Researcher: The target is a DUF3598 family protein from Acidobacteriota: MIYFQNCYKIITNSEVKVMSDAIKAKLEEFPVFARHMGVWEGTYTRMDARTGEILDRHRSRLTCKILEDGSYWQQNEYFWDDGKTEVKVFPGEFKDGALRFDNERLKGDAFEVDQNTIVLTWVNKHEPNVRYAEIITLESDTHRSRVWQHFESGEFAKITVIDERRVS

The starting binder is a nanobody: QVQLQESGGGLVQAGGSLRLSCAASGSISSIDVMGWYRQAPGKQRELVAVIHGKYTNYADSVKGRFTISRDNAKNTVYLQMDSLRPEDTAVYYCNALVYGPKDKDYWGQGTQVTVSS

How does it sit?

Modeller: It lies across the target's strands and reaches the loop carrying E104 and R105. CDR2 covers the target's W73 and P91, while CDR3 runs along E86 to V89. Numbering is sequential along each chain and follows no antibody scheme. All structures and outcomes here are computed predictions, untested by experiment.

Researcher: The first variant combines Y55L and D103A. In CDR2, Y55 hydrogen-bonds to the target's E93, and in CDR3, D103 forms salt bridges with its K88 and R105. Is the pair beneficial?

Modeller: No, it is predicted to be detrimental, and no reliable pose emerges. Leucine and alanine cannot make those polar contacts, though either loss could be responsible. The starting design remains the baseline.

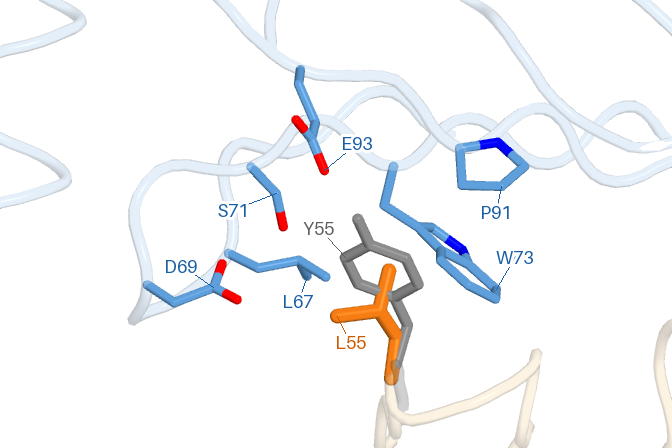
Y55L is overlaid on the earlier pose near the target's W73, P91 and E93, with the old side chain gray, the new one orange and target residues blue. Each close-up shows one of several predicted models, with close polar atoms joined by dashes; the description keeps to bonds found in a majority of the models.

Researcher: What is your verdict on D32N with L97I? D32 in CDR1 sits near the target's E104, and L97 in CDR3 rests against its K88 and V89.

Modeller: Favourable; predicted binding goes up, and this becomes the baseline. N32 hydrogen-bonds to E104, and I97 packs against the target's V87, although the binder's Y99 loses a backbone hydrogen bond to V89. Replacing repulsion between two acids with a hydrogen bond plausibly helps, but neither mutation can take the credit alone.

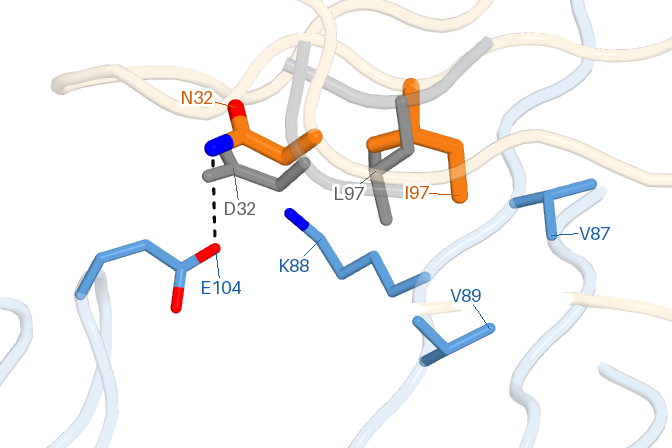
D32N and L97I are shown with the target's V87, K88, V89 and E104.

Researcher: Consider G53K in CDR2, where the glycine has no lasting target contact. Does it raise, lower or preserve binding?

Modeller: It lowers predicted binding, so the baseline stays. K53 forms a salt bridge with the target's E104, but the binder's Y55 loses its contacts with P91 and E93. The new charge pair may cost more in the rest of the loop than it returns.

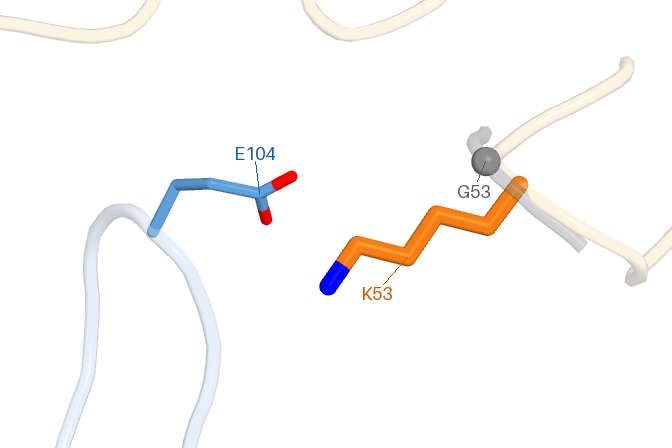
G53K is shown beside the target's E104.

Researcher: The binder's D105, in CDR3, lies against the target's E86. Does D105Y weaken the hold?

Modeller: No, the modelled hold becomes firmer, and the mutation joins the baseline. Y105 packs on E86 and hydrogen-bonds to the backbone of the target's V87. An uncharged ring probably suits that acidic neighbour better than another acid does. CDR2 contacts shift too: Y55 gives up the target's E93 for L67, and K54 pairs with the target's D69.

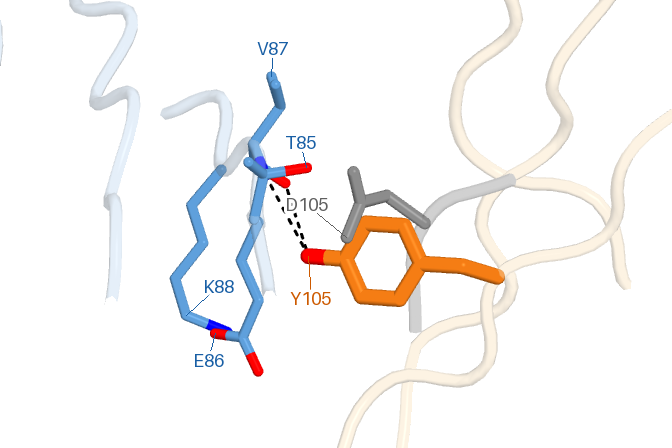
D105Y is shown along the target's T85 to K88.

Researcher: D103 still bridges to the target's K88 and R105. Does binding go down with D103F?

Modeller: Yes, predicted binding falls sharply, with no dependable pose, and the baseline is unchanged. Phenylalanine offers no negative charge to those two basic residues. This fits the earlier variant containing D103A and suggests that the acid is an anchor.

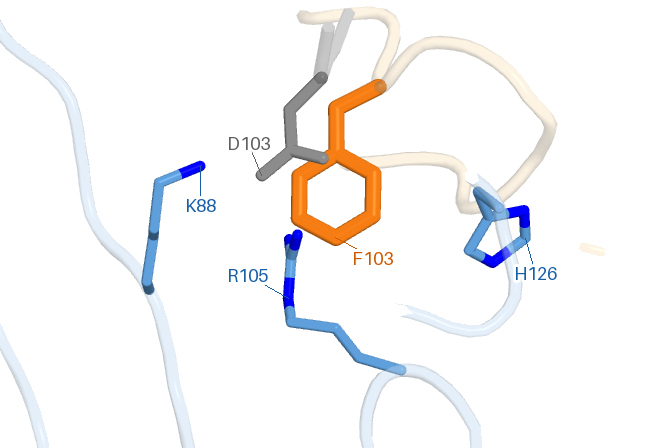
D103F is overlaid on the earlier pose near the target's K88, R105 and H126.

Researcher: G53 still has no steady partner. Could G53K boost binding on the baseline that carries Y105?

Modeller: Yes, it is predicted to boost binding here, and it is carried forward. K53 packs against the target's E104 without a salt bridge, and no other contacts are lost. The binder's Y55 has already left E93, so the lysine may now fit without the earlier cost. A mutation's effect can depend on the rest of the design.

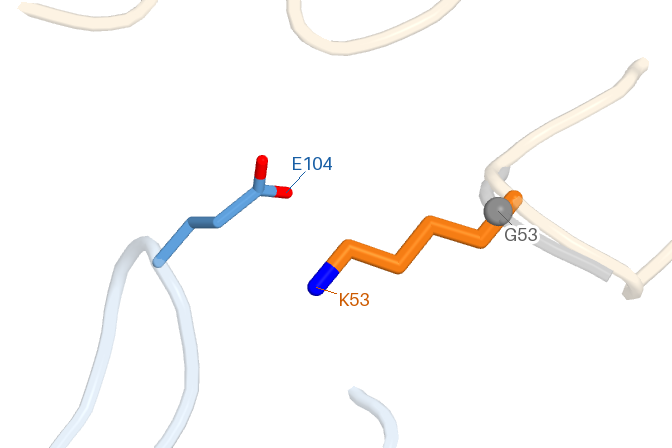
G53K is shown with the target's E104 in the design carrying Y105.

Researcher: Can Y55K with Y99H be regarded as beneficial? Y55 rests on the target's L67 and W73, and Y99 in CDR3 on its E104, R105 and H126.

Modeller: No, the prediction is detrimental, so the baseline keeps both tyrosines. K55 retains the packing, forms a salt bridge with the target's D69 and hydrogen-bonds to S71, but the binder's K54 loses its own bridge to D69. The smaller H99 no longer reaches H126. Trading one bridge for another while shedding ring contact may explain the decline, though the two effects cannot be separated.

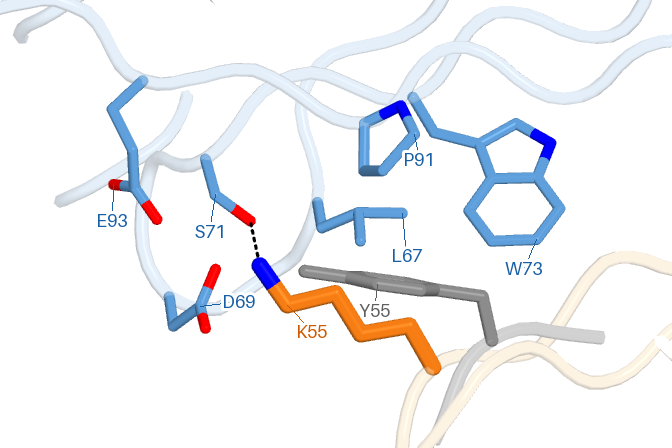
Y55K is shown among the target's L67, D69, S71 and W73.

Researcher: What verdict would you give N32M with Y99P? N32 hydrogen-bonds to the target's E104, and Y99 lies against the same loop and H126.

Modeller: Strongly unfavourable; computed binding drops a long way, and neither is kept. M32 packs on the target's V89 and R105, while P99 only grazes E104 and H126. The binder's H52 also loses its hydrogen bond to E104. Losing both those bonds and the ring probably outweighs the methionine's packing.

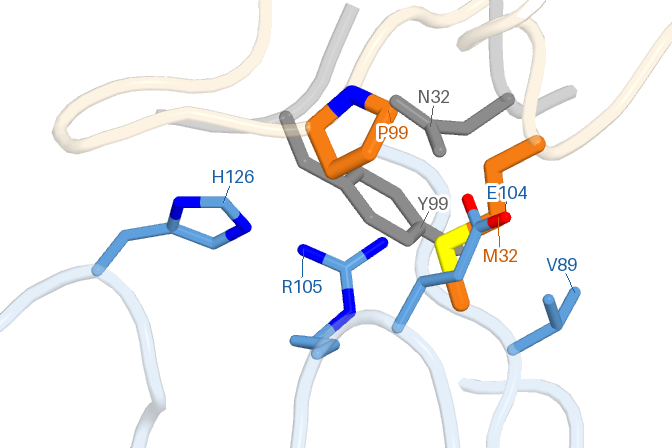
N32M and Y99P are shown with the target's V89, E104, R105 and H126.

Researcher: Take Y99R alone, replacing the ring that touches the target's E104, R105 and H126. Does it raise, lower or preserve binding?

Modeller: It lowers predicted binding greatly and gives no trustworthy pose, so Y99 stays. Arginine could in principle pair with E104, but it would bring positive charge near the target's R105 and remove the aromatic surface.

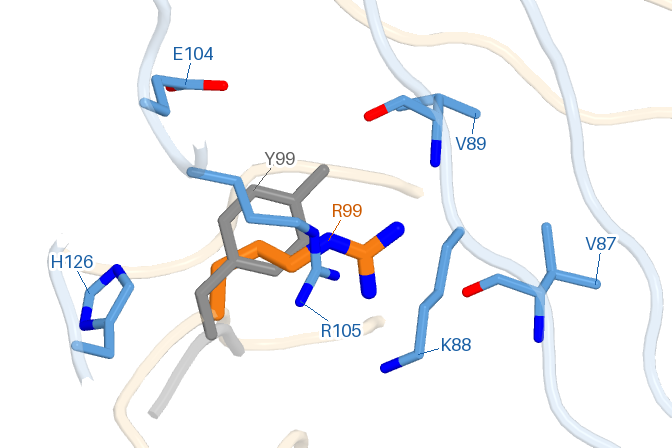
Y99R is overlaid on the earlier pose near the target's E104, R105 and H126.

Researcher: G100 in CDR3 just brushes the target's H126. Does G100N reduce the hold?

Modeller: Yes, the modelled hold is much reduced, and the baseline stands. N100 packs on H126 and hydrogen-bonds to it, but the binder's Y99 loses contact with that histidine. The new side chain may displace a more useful partner, or the loop may need glycine's backbone freedom.

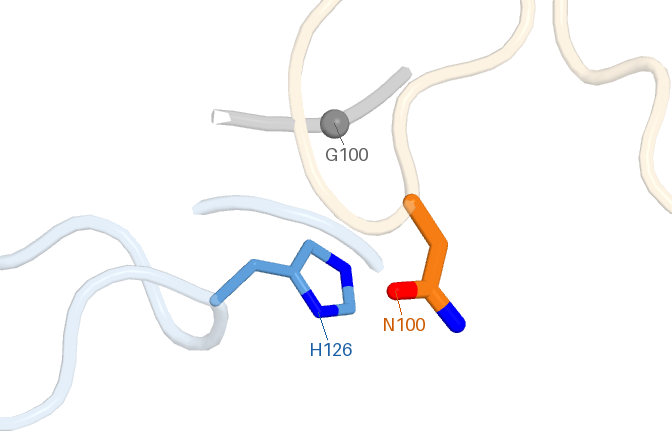
G100N is shown beside the target's H126.

Researcher: And with Y99N, in place of the tyrosine lying on the target's E104, R105 and H126, does binding go down?

Modeller: Yes, it goes down steeply in the prediction, with no settled pose, and the tyrosine is retained. Asparagine is uncharged, so repulsion cannot be the common explanation at this position. Every replacement removes the broad six-membered ring, which seems to be what this patch favors.

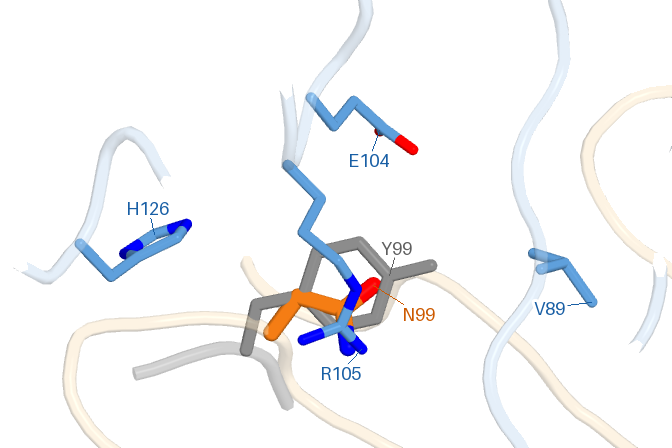
Y99N is overlaid on the earlier pose near the target's V89, E104, R105 and H126.

Researcher: H52 in CDR2 packs on the target's V89 and P91 and hydrogen-bonds to its E104. Could H52V boost binding?

Modeller: No, predicted binding stays about level, and the baseline keeps H52. V52 cannot make the hydrogen bond, but it touches the target's W73 as well as V89 and P91. Added nonpolar packing may offset the polar loss, though neighbouring contacts also rearrange.

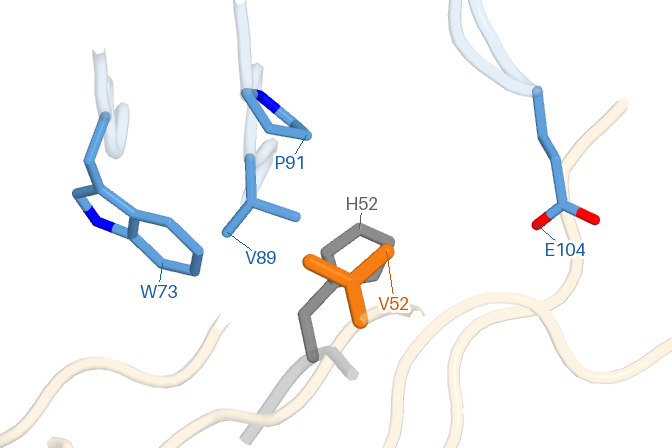
H52V is shown with the target's W73, V89, P91 and E104.

Researcher: Is Y55M with P101Y beneficial? Y55 sits on the target's L67 and W73, while P101 in CDR3 makes only faint contact with its H126 and E127.

Modeller: No, it is predicted to be highly detrimental and is not adopted. M55 packs on L67, W73 and P91, and Y101 on E127, while the bridge from the binder's K54 to the target's D69 disappears. These contacts hardly explain so large a drop. Removing proline might loosen CDR3, but that mutation is not isolated.

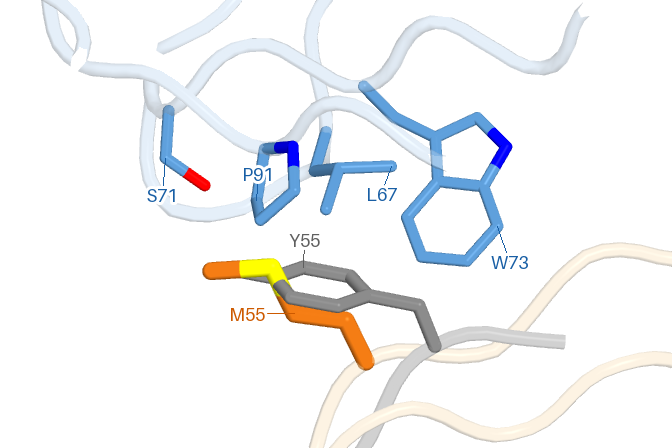
Y55M is shown with the target's L67, S71, W73 and P91.

Researcher: What is the verdict on Y55D with N57K? Beside Y55 on the target's L67 and W73, N57 in CDR2 touches W73 and hydrogen-bonds to the target's K65 and Q75.

Modeller: Very unfavourable; predicted binding falls heavily, no convincing pose is found, and the baseline stays. In the earlier pose, D55 would put a charge on a nonpolar patch, and K57 would face the like-charged K65. Either could be enough.

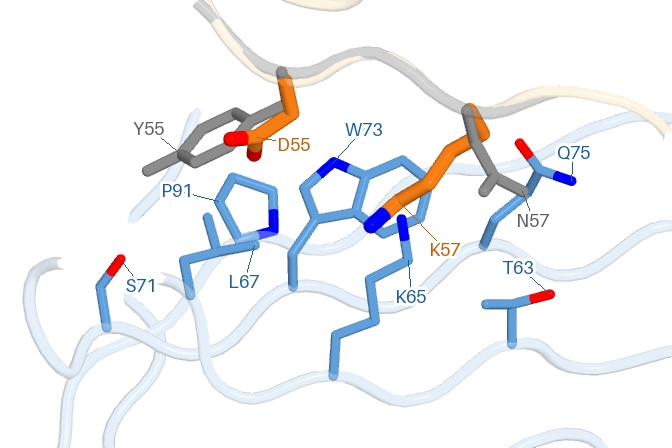
Y55D and N57K are overlaid on the earlier pose near the target's K65, L67, W73 and Q75.

Researcher: Consider N57S with I97N. N57 contacts the target's K65, W73 and Q75, and I97 packs on its V87. Does the pair raise, lower or preserve binding?

Modeller: It lowers predicted binding substantially, so neither is kept. S57 retains both hydrogen bonds but loses packing on Q75, and N97 swaps packing on V87 for a hydrogen bond to its backbone. Salt bridges to the target's D69 and R61 also vanish. Losing nonpolar contact at V87 is a plausible cause, though the serine may contribute.

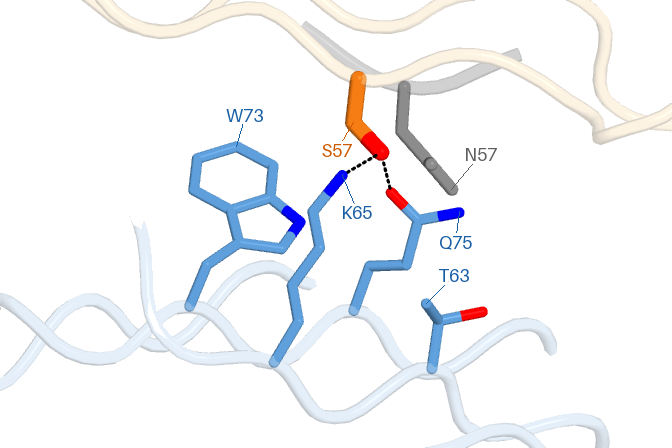
N57S is shown with the target's T63, K65, W73 and Q75.

Researcher: Which design is best overall?

Modeller: The one carrying D32N, G53K, L97I and D105Y, which has a confidently modelled interface and is predicted to bind far better than the start.

Its sequence is: QVQLQESGGGLVQAGGSLRLSCAASGSISSINVMGWYRQAPGKQRELVAVIHKKYTNYADSVKGRFTISRDNAKNTVYLQMDSLRPEDTAVYYCNAIVYGPKDKYYWGQGTQVTVSS

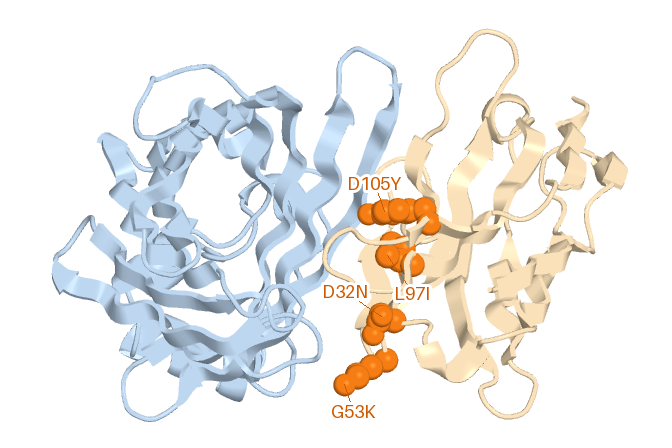
The final complex shows the target in pale blue, the binder in pale orange and the side chains changed from the start as orange spheres.

Researcher: What does this target want from a binder?

Modeller: In CDR3, the predictions favor an acid at 103 for the target's K88 and R105, tyrosine at 99 against its E104, R105 and H126, and glycine at 100. They also favor tyrosine at 105 beside the target's E86. Isoleucine at 97 on V87 and a neutral amide at 32 near E104 are supported as a pair.

In CDR2, position 52 accepts histidine or valine over the target's V89 and P91, and lysine at 53 helps only once Y105 is present. The favored design keeps Y55 on the target's L67 and W73, and N57 at its K65 and Q75, though neither is varied alone. Salt bridges from the binder's K54 and D60 to the target's D69 and R61 add to the interface.

The predictions argue against placing acids beside the target's E86 or E104, removing the charge at 103 or the tyrosine at 99, and adding a hydrogen bond or salt bridge at the expense of existing packing.